A nanobody against the RNase H domain of an endogenous retrovirus

The surface this nanobody covers is made of two helices, a neighboring strand and nearby loops, with hydrophobic side chains lying among polar and charged ones. It belongs to the RNase H type-1 domain of the human endogenous retrovirus group K member 18 Pol protein. Every structure and outcome here is a computer prediction, untested in the lab.

The target sequence is: LENALTVFTDGSSNGKVAYTGPKERVIKTPYQSAQRAELVAVITVLQDFDQPINIISDSAYVVQATRDVETALIKYSMDDQLNQLFNLLQQTVRKRNFPFYITHIRAHTNLPGPLTKANEQADLLVSSAFI

The starting nanobody is: EVQLVESGGGLVQPGGSLRLSCAASGRTFGVLTLAWYRQAPGKGRELVAGISLGGSTEYADSVKGRFTISRDNAKNTLYLQMNSLRPEDTAVYYCAASLRPTDNIAGLPLSEWDYWGQGTLVTVSS

This is the structural model for those sequences.
């Protein structure tokens, strides 16, 4: 989005999540999964900013899930933690009064790196979570 | 949609103990920020204790060391263990849940709590 605020998210396998931009937050989660931690980071950004925003995430899975979640039907058979996070993300997106854009940048690598492989994995994981 | 139902209130003598339970419906319990509030007659609701999705807890100064908040995500239940009860703890106790993930629970205004129970009365009296 042009002229919108840009926020960077960071979720780690030790369960800490953060975002950086005009303000910063760090939140502790119980998750040992970087993907699940990154979901919490994206959810937190979506809730904290009542304005148009651009979100930069290092998780292709989270980026694709966030793009698809608003109209998705979320499978009951999905892992309970992941199911709860996707339901929360969906509610969060649906409650927003302002647009957002989310995109993937792989951390600690050049931008034109192996995005094709990451996108393929993200599509497979998201398809397994949604009907 | 989350529905919250409290139980465990009652009449207890000073120095006694009670355990409050809050049963939740819905599938998002494990990612909610949860709290107990209380409201004494003629007063506003005040935060008693809160627990984040990551397990961080906060307590009002007046209850620290006496009350313990906990959550059981497998049973979709929030608990408040109240020990060493005093007459000033007499209030209606409310279970509350927020969709906002935060470790600063005291910083959430009442309007940020998305779901509330109907309350359970605790009376501490000789």
């Amino acid at each position: 989005l042009e002229n919108a605020l840009t926020v960077f998210t960071d979720g780690s396998s030790n369960g800490k999540v953060a975002y950086t931009g005009p303000k910063e937050r760090v939140i502790k989660t119980p998750y040992q999964s970087a993907q699940r931690a990154e979901l919490v980071a994206v959810i937190t950004v979506l809730q904290d900013f009542d304005q148009p925003i651009n979100i930069i995430s290092d998780s292709a899975y989270v980026v694709q899930a966030t793009r698809d979640v608003e109209t998705a039907l979320i499978k009951y058979s999905m892992d309970d933690q992941l199911n709860q996070l996707f339901n929360l993300l969906q509610q969060t997106v649906r409650k927003r009064n302002f647009p957002f854009y989310i995109t993937h940048i792989r951390a600690h690598t050049n931008l034109p790196g192996p995005l094709t492989k990451a996108n393929e994995q993200a599509d497979l994981l998201v398809s397994s979570a949604f009907i | 949609e989350v529905q919250l139902v409290e139980s465990g209130g009652g009449l207890v003598q000073p120095g006694g103990s009670l355990r409050l339970s809050c049963a939740a419906s819905g599938r998002t319990f494990g990612v909610l920020t949860l709290a107990w509030y209380r409201q004494a007659p003629g007063k506003g609701r005040e935060l008693v204790a809160g627990i984040s999705l990551g397990g961080s807890t906060e307590y009002a100064d007046s209850v620290k060391g006496r009350f313990t908040i906990s959550r059981d995500n497998a049973k979709n239940t929030l608990y408040l263990q109240m020990n060493s009860l005093r007459p000033e703890d007499t209030a209606v106790y409310y279970c509350a849940a927020s969709l906002r993930p935060t470790d600063n629970i005291a910083g959430l205004p009442l309007s940020e709590w998305d779901y509330w129970g109907q309350g359970t009365l605790v009376t501490v009296s000789s």

Residues are numbered sequentially along each chain, not by an antibody scheme. Each design is compared with the parent sequence, meaning the best one so far.

What does Gly30→Tyr do in CDR1, the nanobody's first binding loop? Computed binding goes down. The glycine backbone hydrogen-bonds to target Gln84, but with tyrosine the nanobody cannot be placed reliably. A large ring may be hard to fit here, though there are no dependable contacts to confirm it.

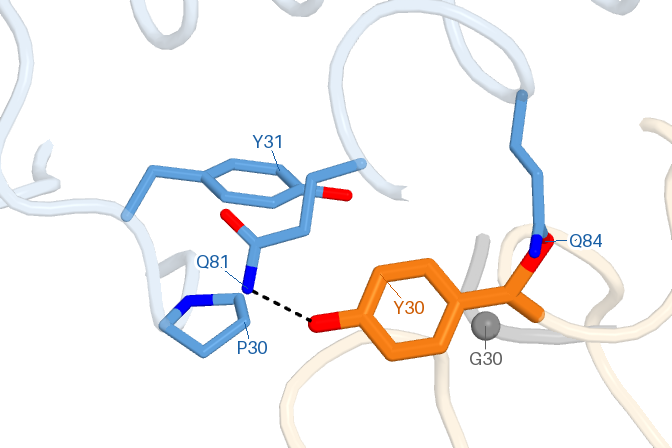
Gly30→Tyr, with the old residue in gray, the new one in orange, and target Pro30, Tyr31, Gln81 and Gln84 in blue. Only one of the repeated predictions is pictured each time, with dashes for its possible hydrogen bonds; the text follows the consensus of the predictions, so the two can differ.

How does Thr28→Ser fare in the same loop? Predicted affinity decreases. Threonine only grazes target Gln84, Asn87, Leu88 and Gln91, and the serine version has no trustworthy binding position, so the contacts do not explain the cost of losing a methyl group.

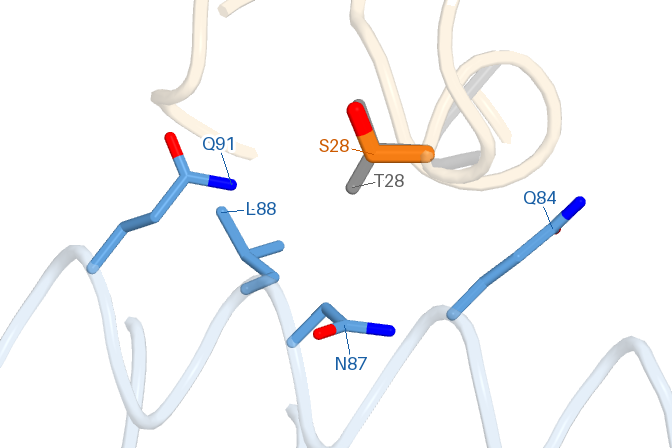
Thr28→Ser beside target Gln84, Asn87, Leu88 and Gln91.

What about Thr28→Ile? This edit is expected to enhance affinity, and it joins the parent sequence. Isoleucine also touches the helix only lightly, at target Gln84, Asn87 and Gln91. Elsewhere, nanobody Leu53 gains contact with target Tyr31, while nanobody Thr102 loses a hydrogen bond to target Arg25. The order of serine, threonine and isoleucine suggests that nonpolar bulk helps, although the direct contacts offer little explanation.

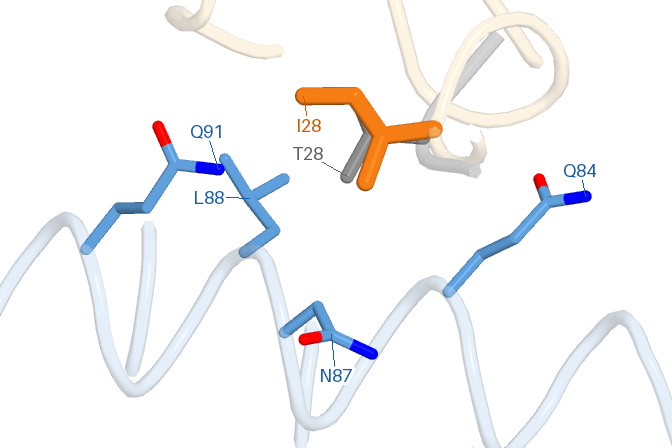
Thr28→Ile beside target Gln84, Asn87, Leu88 and Gln91.

What happens with Pro101→Leu in the third binding loop, CDR3? Computed binding goes up sharply, and the edit is carried forward. Proline rests against target Val40 and Ile43, with its backbone hydrogen-bonded to Arg25. Leucine keeps that bond, lies against target Ile43 and Leu88, and adds a backbone hydrogen bond to Gln47. Proline has no amide hydrogen to donate, so the gain may owe more to the backbone than to the new side chain.

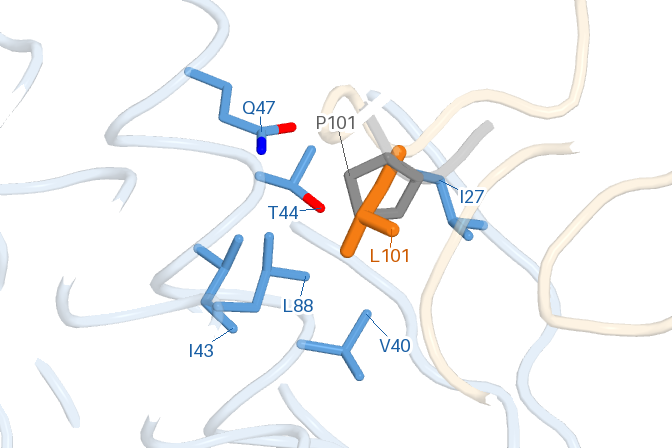
Pro101→Leu among target Ile27, Val40, Ile43, Thr44, Gln47 and Leu88.

Does the nearby Leu99→Ser make a difference? Predicted affinity holds about steady, and leucine stays. Serine keeps the backbone bond to target Gln47 but trades packing against Leu88 and Gln91 for hydrogen bonds to Gln91 and Lys95. Nanobody Ile28 also loses the contact it now makes with target Asn87 in the parent sequence. The polar gains plausibly offset the lost packing.

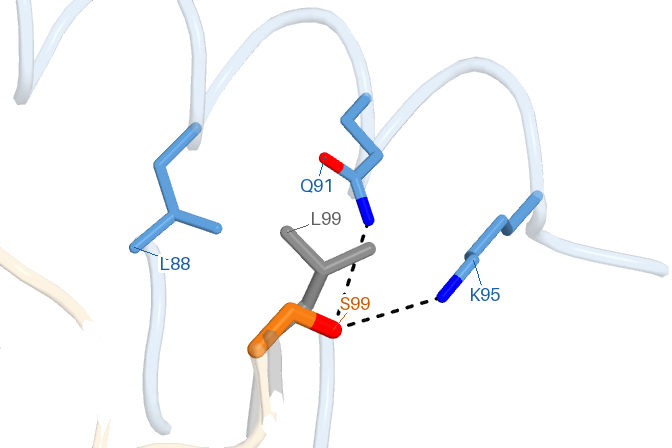
Leu99→Ser with target Leu88, Gln91 and Lys95.

Back in CDR1, what comes of Phe29→Thr? Computed binding hardly moves, so the edit is not kept. Either residue only brushes target Gln84, which suggests that the ring contributes little to the interface. Other contacts shuffle, with nanobody Arg27, for example, moving from target Tyr76 to Asn87.

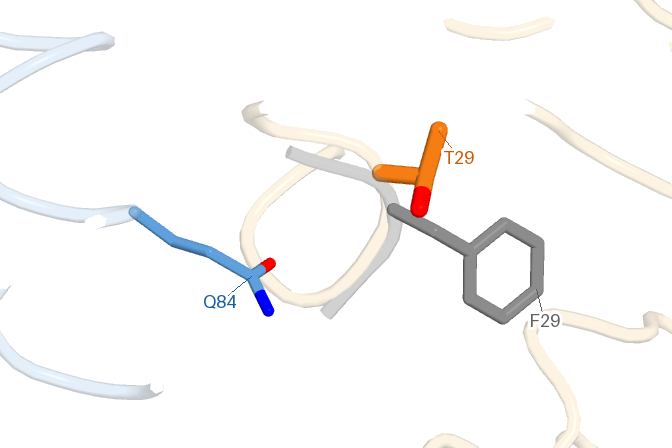
Phe29→Thr next to target Gln84.

How does the pair Phe29→Asn/Leu99→Pro compare? Expected affinity is about the same, and the parent sequence stands. Asn29 hydrogen-bonds to target Gln84 through both backbone and side chain. Pro99 retains the backbone bond to target Gln47 but gives up packing against Leu88 and Gln91, and nanobody Leu101 loses contact with target Ile43. The edits may cancel, or each may matter little.

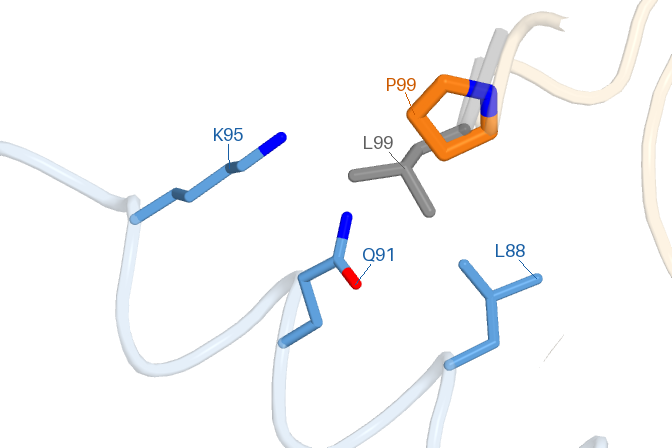
Leu99→Pro with target Leu88, Gln91 and Lys95.

And Leu101→Ala/Asn104→Asp, both in CDR3? Predicted binding is essentially unchanged, and neither is adopted. Alanine loses leucine's contacts with target Ile43 and Leu88 yet preserves the backbone bonds to Arg25 and Gln47. Nanobody position 104 has no lasting contact in either form. Although the second edit complicates the comparison, this supports the idea that the backbone matters most at position 101.

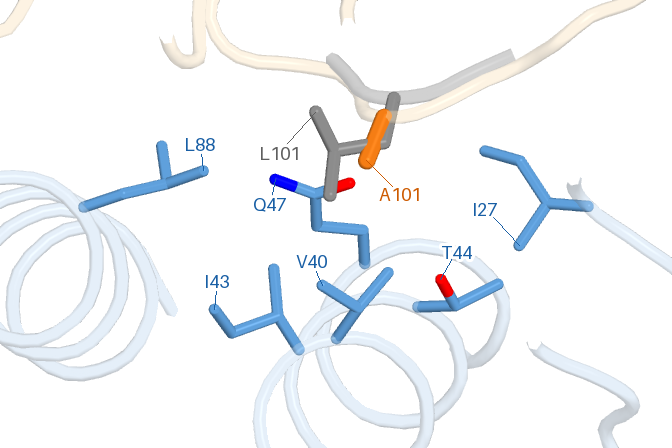
Leu101→Ala among target Ile27, Val40, Ile43, Thr44, Gln47 and Leu88.

What is the effect of Ile28→Thr/Arg100→Lys? Computed binding stays roughly level, leaving the parent sequence as it is. Threonine loosens the contact with target Asn87. Lysine, like arginine, forms a salt bridge with target Asp48 and a hydrogen bond to the Gln47 backbone, but it no longer lies against Gln47 and sits near the similarly charged Arg25. Either positive side chain seems able to serve Asp48. Why giving up isoleucine has no apparent cost here is unclear.

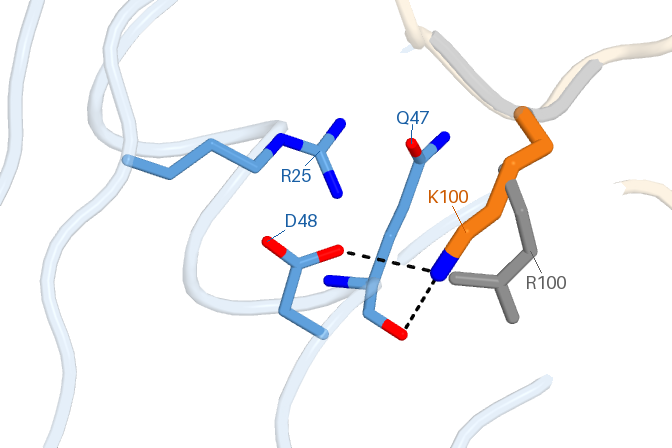
Arg100→Lys with target Arg25, Gln47 and Asp48.

Where does Leu99→Gln/Arg100→Tyr lead? Predicted affinity increases slightly, and both edits enter the parent sequence. Glutamine is long enough to lean on target Leu88 while hydrogen-bonding to Gln91 and Lys95, and its backbone still holds Gln47. Tyrosine gives up the salt bridge and the bond to the Gln47 backbone, instead lying across target Gln47 and Asp48 and hydrogen-bonding to the latter. This design alone cannot divide the credit.

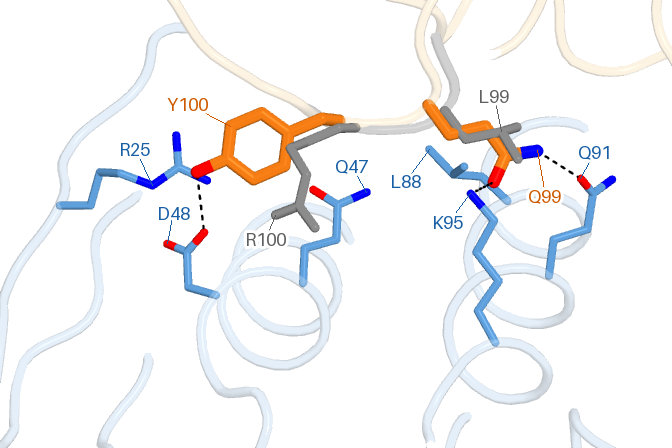
Leu99→Gln/Arg100→Tyr with target Arg25, Gln47, Asp48, Leu88, Gln91 and Lys95.

What does Tyr100→Arg do on its own? It is predicted to diminish binding, so tyrosine remains. The salt bridge with target Asp48 returns, but nanobody Gln99 loses its bond to target Lys95, and nanobody Leu53 and Leu101 lose contact with target Val40 and Thr44, respectively. Alongside Gln99, tyrosine is preferred, perhaps because its neutral ring covers this patch without bringing a positive charge toward target Arg25.

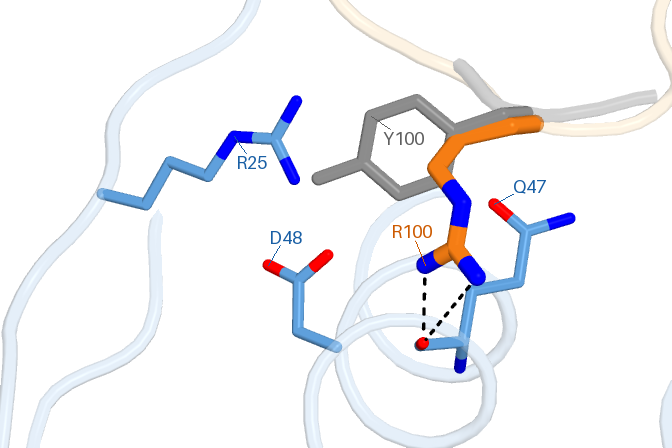
Tyr100→Arg with target Arg25, Gln47 and Asp48.

How does Ile28→Thr/Gln99→Leu turn out? Computed binding goes down, and the pair is set aside. Threonine maintains the contact with target Asn87 this time. Leucine keeps the contact with target Leu88 and the backbone bond to Gln47, but its side chain cannot hydrogen-bond to Gln91 or Lys95. Those missing bonds are a plausible cause, though the edit at position 28 may share responsibility.

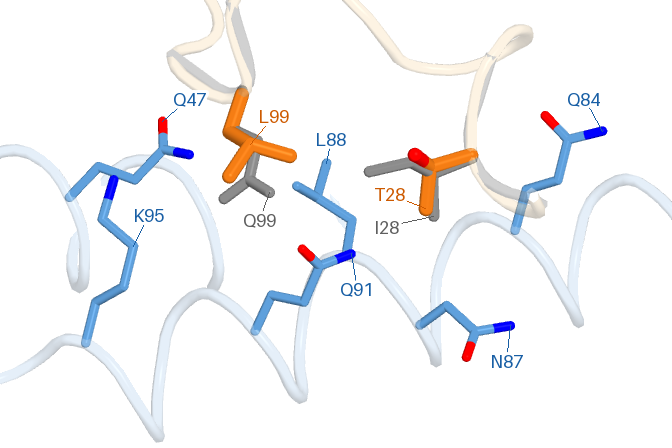
Ile28→Thr/Gln99→Leu with target Gln47, Gln84, Asn87, Leu88, Gln91 and Lys95.

What follows from Gly30→Leu in CDR1? It is expected to reduce affinity, so glycine stays. Leucine preserves the backbone bond to target Gln84 and adds packing against Gln81 and Gln84. Farther away, however, nanobody Asp114 loses its salt bridge with target Lys95, and nanobody Leu53 parts from target Val40. Together with the tyrosine result at position 30, this suggests that bulk here disturbs how the nanobody sits.

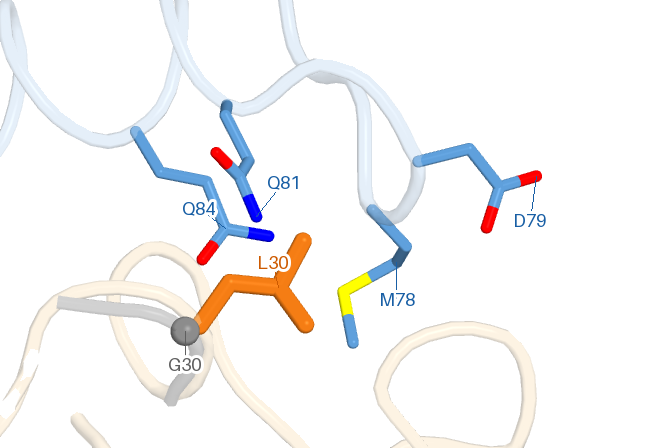
Gly30→Leu near target Met78, Asp79, Gln81 and Gln84.

What about Tyr100→Ser/Tyr115→Leu in CDR3? Predicted affinity decreases steeply, and neither edit is kept. Serine scarcely reaches target Gln47 and loses both the packing and the hydrogen bond with Asp48. Nanobody Leu101 and Asp103 also lose contact with target Thr44 and Ile27, respectively. Tyr115 only skims target Gln91, and its replacement makes no consistent contact. Position 100 looks like the larger loss, but the two effects are not separated.

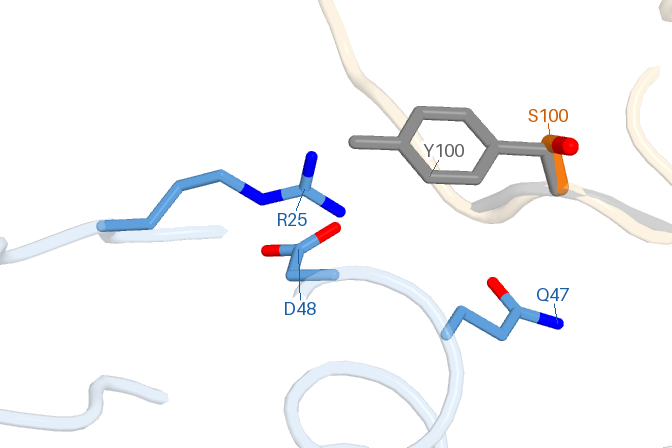
Tyr100→Ser with target Arg25, Gln47 and Asp48.

How does the interface respond to Val31→Ser in CDR1? Computed binding goes down by a wide margin, and valine is retained. Valine nestles against target Gln84, Leu85 and Leu88, whereas serine makes only a backbone hydrogen bond to Gln84. A small polar side chain probably leaves the two leucines poorly covered. New contacts from CDR2, including a backbone bond between nanobody Gly54 and target Lys28, do not compensate.

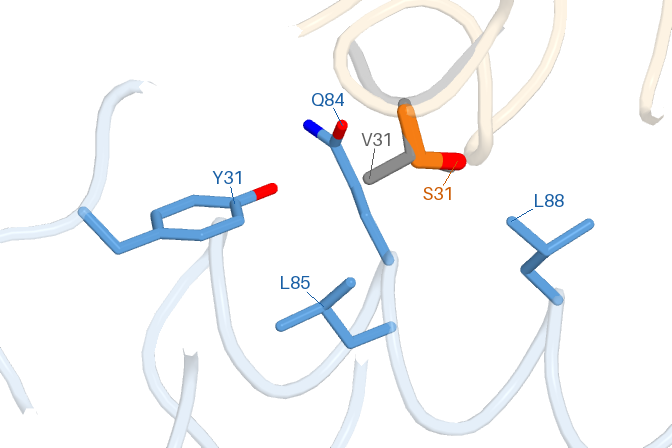
Val31→Ser with target Tyr31, Gln84, Leu85 and Leu88.

The best design overall carries Thr28→Ile/Leu99→Gln/Arg100→Tyr/Pro101→Leu. Its predicted binding is far stronger than that of the start, and its interface is modelled with moderate confidence.

Its sequence is: EVQLVESGGGLVQPGGSLRLSCAASGRIFGVLTLAWYRQAPGKGRELVAGISLGGSTEYADSVKGRFTISRDNAKNTLYLQMNSLRPEDTAVYYCAASQYLTDNIAGLPLSEWDYWGQGTLVTVSS

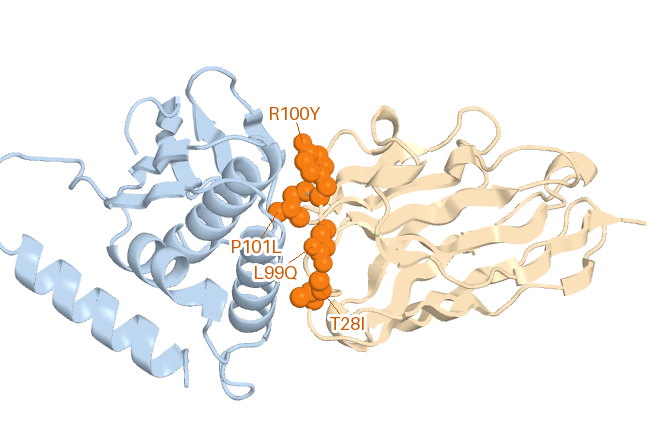
The whole final complex, with the target in pale blue, the nanobody in pale orange and the side chains that differ from the start as orange spheres.

For this target, the predictions favor a binder whose CDR1 fits closely against the helix bearing target Gln84 and Leu88. That means a hydrophobic valine at nanobody position 31, glycine at 30 and, less consistently, isoleucine at 28, while position 29 is tolerant. In CDR3, they favor tyrosine at 100 against target Gln47 and Asp48, and a residue at 101 whose backbone can bond to both Arg25 and Gln47, with side-chain size apparently secondary. Glutamine at 99 combines packing with hydrogen bonds, though its separate benefit is uncertain. Nanobody Arg27, Leu53, Asp103 and Asp114 complete the interface but are not varied here.

The choices to avoid, according to the predictions, are bulk at nanobody position 30, serine at 28 or 31, proline at 101 and probably a very small side chain at 100.